# Mutations in a nanobody modelled against a transglutaminase domain-containing protein

The target is a transglutaminase domain-containing protein from the DPANN group.

Target sequence, possibly a single domain: MEDKKLEEILPALNNLAKVLPECWGADTSSDPESWNMFNRCYGQCAVTALLVQDYCGGKIVNCTLEVPRWGEKGKSVSYYFNKIGNLEIDLTKHQFPEDTEVPKGVDKKKDFPTTRDYVLFYEPTAKRYELLKERVEKELAKL

Starting nanobody (VHH), numbered sequentially: QVQLVESGGGLVQPGRSLRLSCAASGYTISNDLVAWYRQAPGKQRELVASILSGGITFYADSVKGRFTISRDNGKNTVYLQMNSLKPEDTAVYYCNVVDIDYWGQGTQVTVSS

Modelled complex:
Amino acid sequence: MEDKKLEEILPALNNLAKVLPECWGADTSSDPESWNMFNRCYGQCAVTALLVQDYCGGKIVNCTLEVPRWGEKGKSVSYYFNKIGNLEIDLTKHQFPEDTEVPKGVDKKKDFPTTRDYVLFYEPTAKRYELLKERVEKELAKL
Amino acid sequence: QVQLVESGGGLVQPGRSLRLSCAASGYTISNDLVAWYRQAPGKQRELVASILSGGITFYADSVKGRFTISRDNGKNTVYLQMNSLKPEDTAVYYCNVVDIDYWGQGTQVTVSS
């Protein structure tokens, strides 16, 4: 993958960043009960990574994340984001404390051809993704 | 009368810190994609860090964990905090406001014993 791809995708990434806060909701979150307007990207990592791949290419990656002190009860978090060329792209990190360290992402395919296929196999995630996608398409058209 | 002024460069020893500023006037950059690039002698210009609408940030692998990009909308300014500087960070650093494709003149950073 080429190290320069970020410059080519920056406008698309910025457009996503502009519209996503208005598109994320409890109904697109993996944890609707904890979602709120002050942490709009909470529980949105998988569905957001799917959309970033749709508009920007690259692949979806996963890590096990340790969240400092906040919202954590001694458990690791499975976290999805994107890799485009050599760059890691993460539009949902701000759901966590600012000092959160995100380890390098790797494939999480299980028995599927791609991480995308694995993520979409879980029907609740696929349904949340389609809802978010519809909202994002509508908001991007307004730009 | 748009102006984009980079500042904060200088000569420092390895391991020290510098904070670069990119101040805009005549144009509000609060919702803009702003990126820091650098260019070392004889090398191609490379993306270092960017900050998107909503405060979301991206970093090149070579600076991740050491550099922090941030925005102060009250001052219409984007910053690059550069910690644990290495000789390899020596370059002219440029601020780019992507939405208007405007570049500053650059500020020299030199990390040397």

All structures and effects come from a computer model's assessment of the interface, with nothing measured in the lab.

## L52P

The predicted effect of L52P, in CDR2, is negative. The model cannot place the nanobody reliably on the target with either residue, so no contact explains the decline. The starting sequence remains the parent.

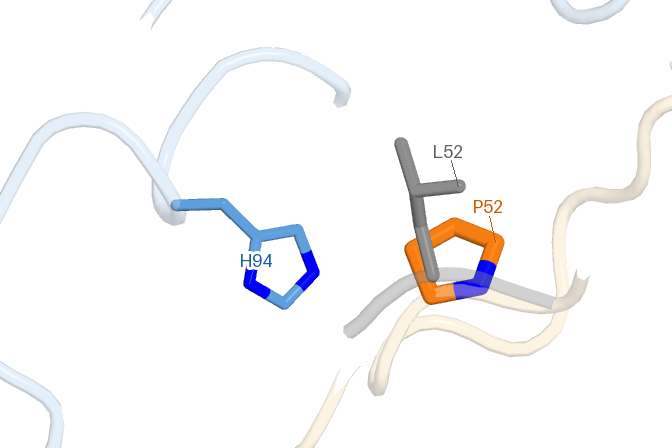
L52P near target H94, with the old binder overlaid on the new pose; the old side chain is gray, the new one orange and target residues blue. These views use one predicted model apiece and draw its polar contacts as dashes; a bond that most other predictions lack is treated as absent in the text.

## F58D

F58D, also in CDR2, is predicted to be deleterious. It trades an aromatic ring for a small acidic group, but the binding mode is uncertain both before and after, leaving the cause unknown.

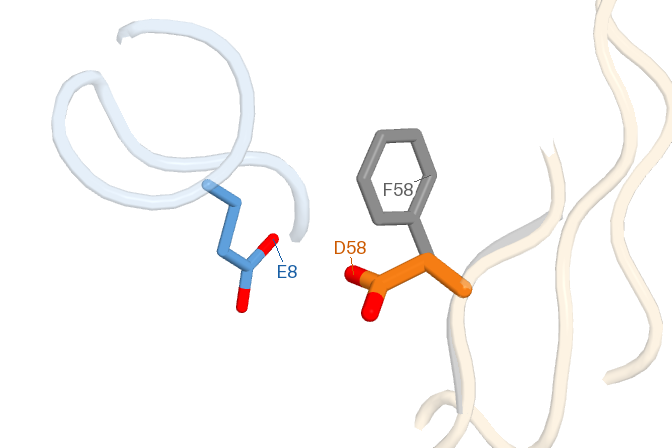
F58D near target E8, with the old binder overlaid on the new pose.

## F58R + D99S

F58R + D99S underperforms in silico. A positive charge enters CDR2 and a negative charge leaves CDR3, yet the nanobody still finds no definite position on the target. The two mutations cannot be judged separately.

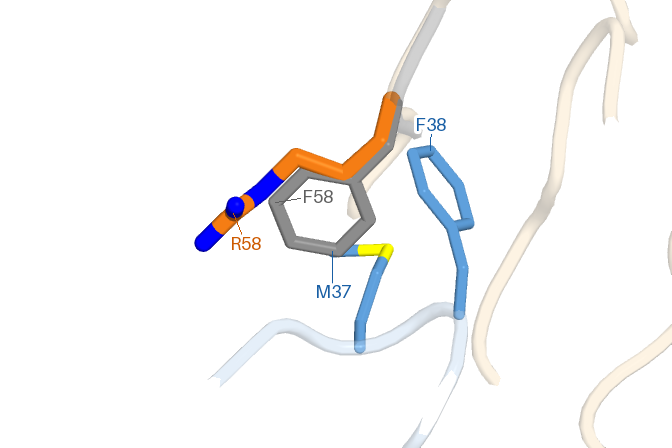
F58R near target M37 and F38, with the old binder overlaid on the new pose.

## F58I

With F58I, the nanobody is far more likely to bind, by the model. A well-defined complex appears for the first time, with binder I58 resting against L87 and I89 on a target strand. The site probably needs a compact hydrophobic side chain, which would account for isoleucine doing better than bulky phenylalanine or charged aspartate and arginine. This design becomes the parent sequence.

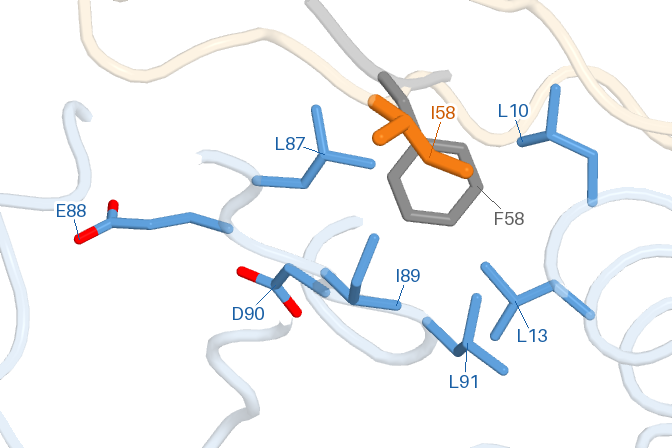
F58I among target L10, L13, L87, E88, I89, D90 and L91.

## A35L

A35L, in CDR1, has a negative predicted effect. The alanine only grazes L10 on a target helix, whereas the leucine lies firmly against it, and binder L52 gains contact with target N14. These added contacts do not explain the decline, and the parent sequence keeps A35.

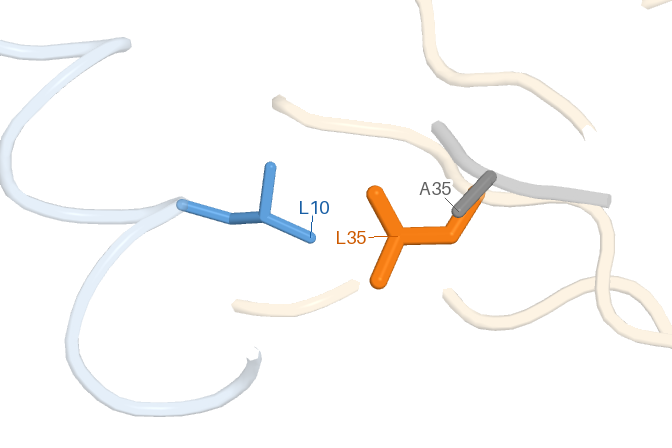
A35L beside target L10.

## T57P + D99L

T57P + D99L is predicted to be beneficial. Position 57, in CDR2, makes no lasting target contact as either residue. In CDR3, D99 has none either, but L99 meets target P11, whose nonpolar ring is a natural partner for leucine. Elsewhere, binder L52 settles against target N14, while binder S53 gains a hydrogen bond to N14 and loses contact with target K18.

The gain could reflect the new hydrophobic contact, a CDR2 stiffened by proline, or both. The two mutations are carried forward together in the parent sequence.

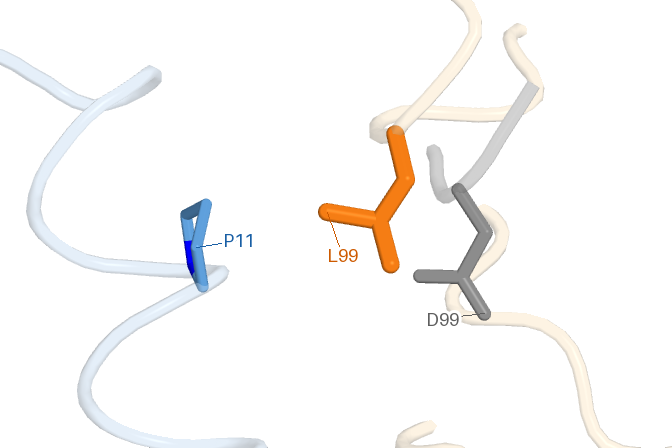
D99L beside target P11.

## L52Y + I58W

L52Y + I58W is predicted to be highly damaging. In the parent sequence, binder L52 touches target N14 and binder I58 touches target I89. With large aromatics at both CDR2 positions, the model no longer resolves the complex. Crowding is a plausible cause, though either mutation could be responsible.

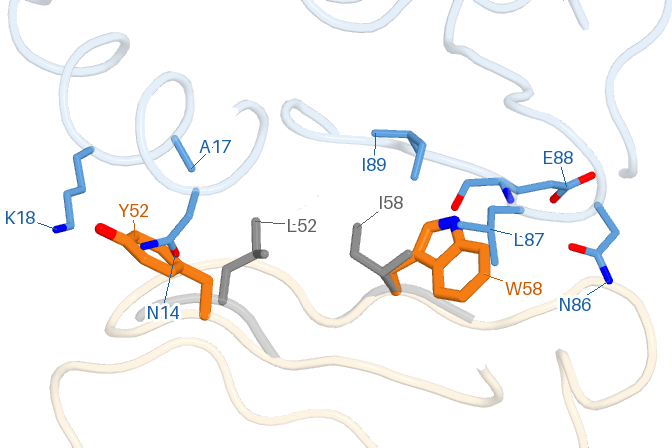
L52Y + I58W overlaid on the earlier design's pose, with target N14, A17, K18 and N86 through I89.

## L33Q + Y59F

The predicted effect of L33Q + Y59F is strongly negative. Binder L33, in CDR1, normally covers L10, P11 and N14 on the target helix, and binder Y59, in CDR2, forms a main-chain hydrogen bond with the main chain of target E88. After the change, the binding mode is uncertain. Phenylalanine can make the same backbone bond, so a polar glutamine on a largely nonpolar patch is the likelier cause, although neither mutation is isolated.

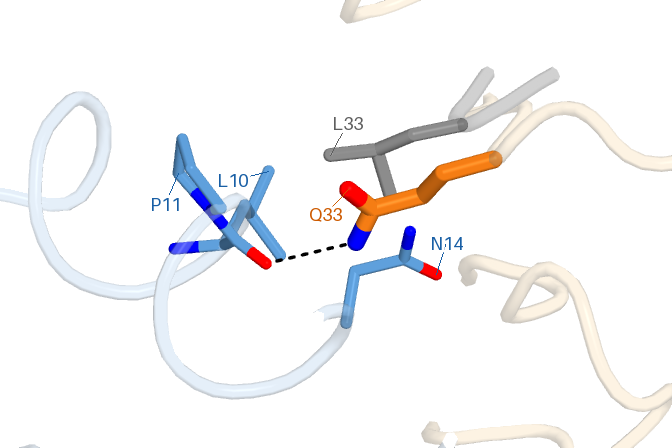
L33Q with target L10, P11 and N14.

## S30G

S30G is predicted to be neutral. Neither serine nor glycine at this CDR1 position engages the target consistently. Binder S53 loses a hydrogen bond to target N14 and binder L99 leaves target P11, which suggests that neither interaction is essential. The parent sequence is unchanged.

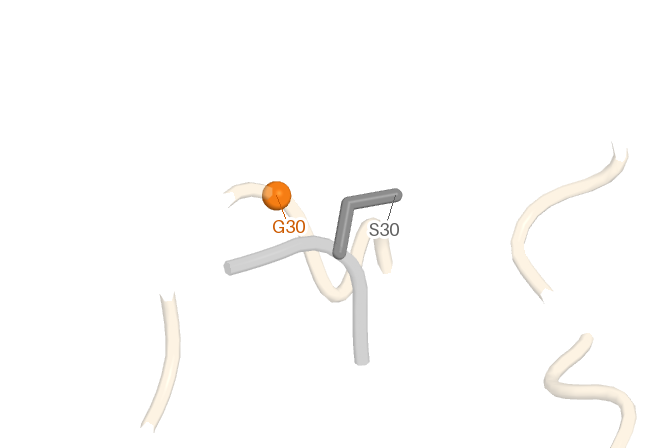
S30G, with no target residue close enough to be drawn.

## S53R

S53R makes the nanobody much less likely to bind, by the model. In CDR2, binder S53 hydrogen-bonds to target N14 through both backbone and side chain. Arginine keeps only the backbone bond and lies against target K18, bringing two positive charges together. Since the S30G design loses the side-chain bond at no evident cost, repulsion is the more probable explanation.

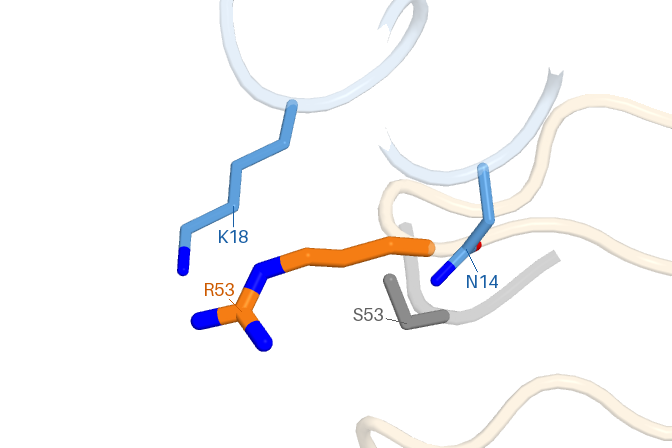
S53R with target N14 and K18.

## L33Y + V98F

L33Y + V98F underperforms by a wide margin in silico. Binder L33 and V98, the latter in CDR3, both touch target P11 in the parent sequence, and L33 also reaches target L10 and N14. No dependable arrangement of the two proteins remains after the mutations. There may be too little room for aromatic rings against the helix, but their separate effects are unknown.

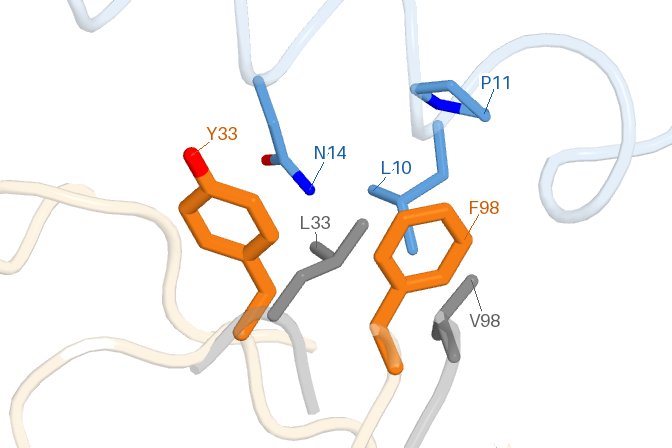
L33Y + V98F with target L10, P11 and N14.

## L33H

L33H is predicted to be strongly deleterious. Leucine's contacts with target L10, P11 and N14 give way to an unresolved complex, showing that a change at position 33 alone can undo the modelled interface. A flat, polar imidazole probably fits this patch less well than a branched aliphatic side chain.

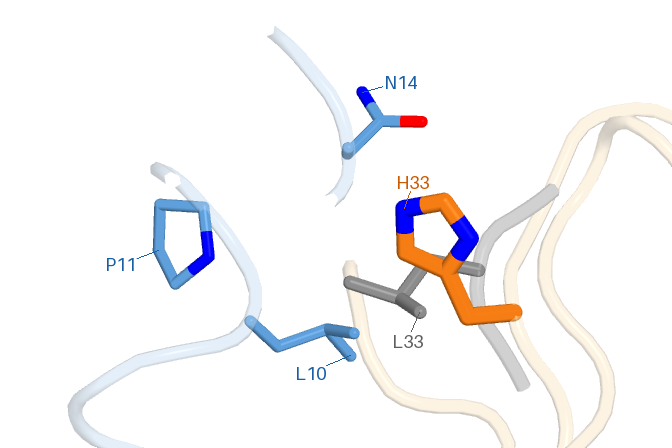
L33H with target L10, P11 and N14.

## Y59H

Y59H is predicted to be tolerated, with essentially no change. Histidine retains the tyrosine's backbone hydrogen bond to target E88, an interaction that does not involve the side chain. The parent sequence keeps Y59.

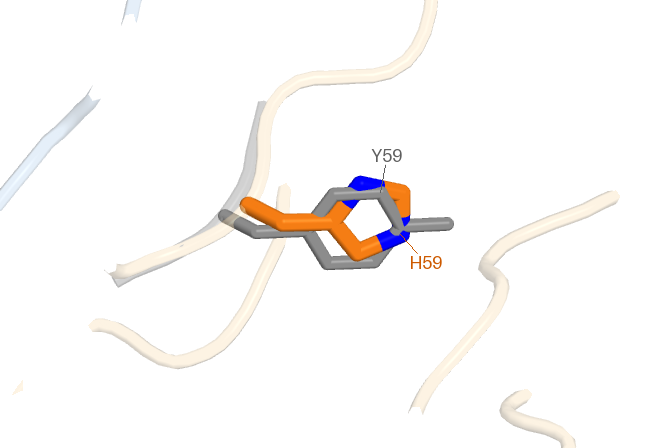
Y59H, with no target residue close enough to be drawn.

## L52W

The predicted effect of L52W is sharply negative. Binder L52 sits against target N14, and with tryptophan in its place the model cannot settle on a binding mode. The indole is probably too large for the space beside the helix, in line with the earlier design containing L52Y.

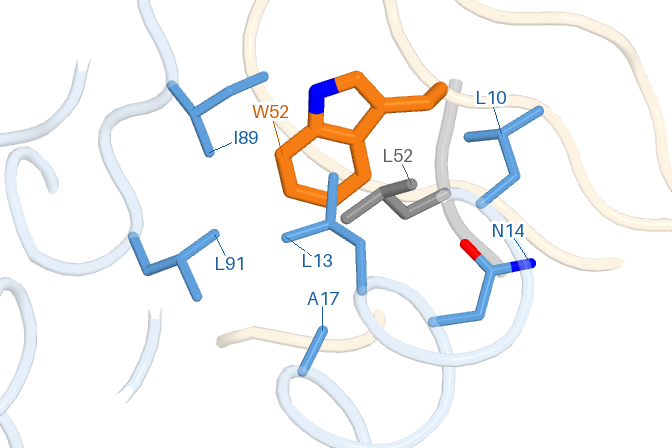
L52W among target L10, L13, N14, A17, I89 and L91.

## L33T + S53R

L33T + S53R is predicted to be very damaging. The complex becomes ill-defined, so neither binder L33's contacts with target L10, P11 and N14 nor binder S53's hydrogen bonds to N14 have clear replacements. S53R alone is already highly unfavorable but preserves a defined complex, hinting that the shorter, more polar threonine adds its own disruption.

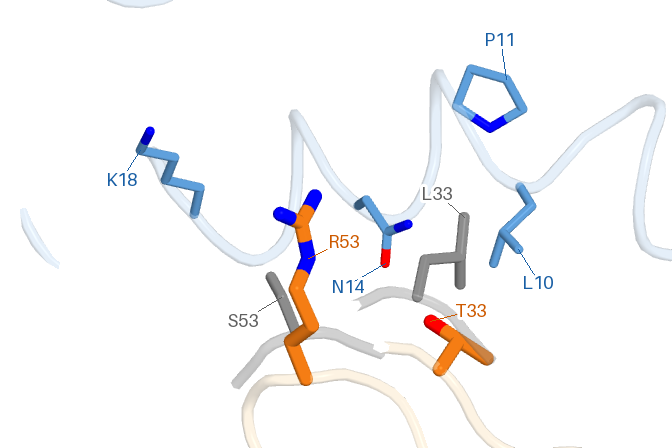
L33T + S53R with target L10, P11, N14 and K18.

## G55D

G55D outperforms the parent sequence in silico. This CDR2 position has no persistent target contact as glycine or aspartate. Nearby, binder S53 gives up its side-chain hydrogen bond to target N14 and regains contact with target K18. Aspartate may adjust the loop or complement that lysine's charge from a distance, but the contacts do not establish a cause. G55D joins the parent sequence.

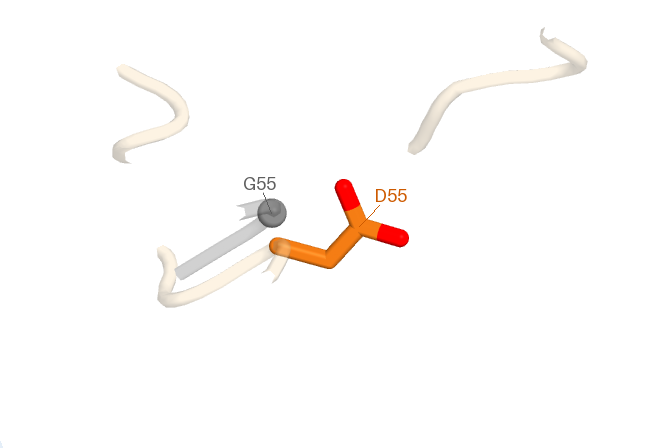
G55D, with no target residue close enough to be drawn.

## Y59G

Y59G has a neutral predicted effect. The backbone hydrogen bond to target E88 survives even without a side chain, and binder framework residue K64 gains a hydrogen bond to the backbone of target P103. As with Y59H, the main chain appears to be what matters here. The mutation is not carried forward.

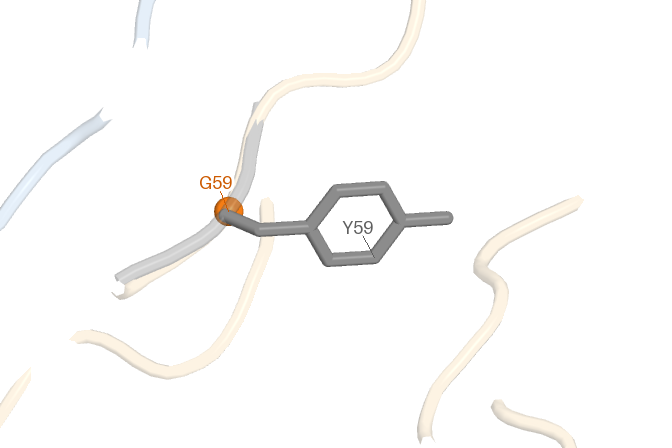
Y59G, with no target residue close enough to be drawn.

## I58P

With I58P, the nanobody is far less likely to bind, by the model. Binder I58 nestles against target L13 and I89 in the parent sequence, whereas the proline design cannot be placed with confidence. Proline probably fills this hydrophobic site poorly and may distort the backbone next to binder Y59, which pairs with the target strand.

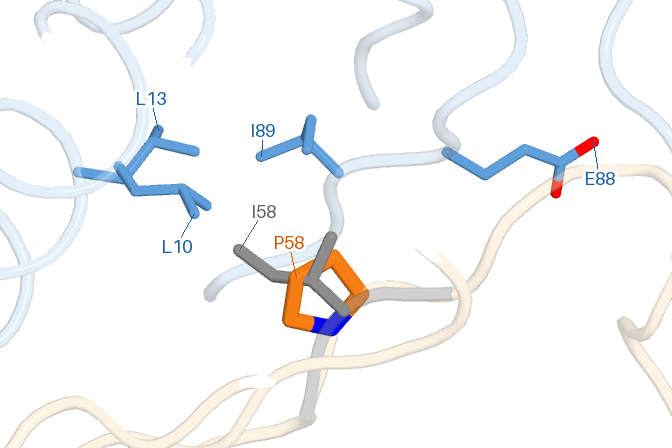
I58P overlaid on the earlier design's pose, with target L10, L13, E88 and I89.

## Final design

The best design carries G55D + T57P + I at position 58 (F58I) + D99L. It greatly outperforms the starting sequence in silico, and its interface is modelled with confidence.

Final sequence: QVQLVESGGGLVQPGRSLRLSCAASGYTISNDLVAWYRQAPGKQRELVASILSGDIPIYADSVKGRFTISRDNGKNTVYLQMNSLKPEDTAVYYCNVVLIDYWGQGTQVTVSS

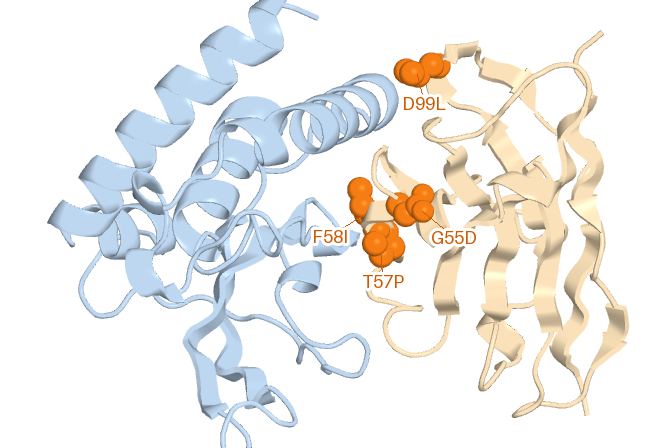
The final complex, with the target in pale blue, the binder in pale orange and side chains that differ from the start as orange spheres.

## What the predictions favor against this target

The predictions favor medium-sized aliphatic side chains over the target's helix and neighboring strand. Binder I58, against target L13 and I89, gives the largest gain from a single mutation. Binder L33 covers target L10, P11 and N14, while binder L52 meets target L13, N14 and A17. Binder L99 adds contact with target P11, although its benefit is seen only together with T57P. Two positions left unmutated extend this surface: framework L47 touches target L6, L10 and L87, and CDR2 I56 touches target L91 and H94.

Polar interactions complete the modelled interface. Binder position 53 favors small, uncharged serine over arginine, with its backbone bonded to target N14. Position 59 pairs with target E88 through the backbone and accepts tyrosine, histidine or glycine. In the framework, D61 forms a salt bridge with target K83 and a backbone bond with target N86, and K64 forms a salt bridge with target E88 and a hydrogen bond to the backbone of target V102. Aspartate is favored over glycine at binder position 55, despite making no steady contact.

The predictions argue against aromatic residues at binder positions 33, 52 and 58, polar residues at 33, charge at 58, proline at 52 or 58, leucine in place of A35, and a positive charge facing target K18.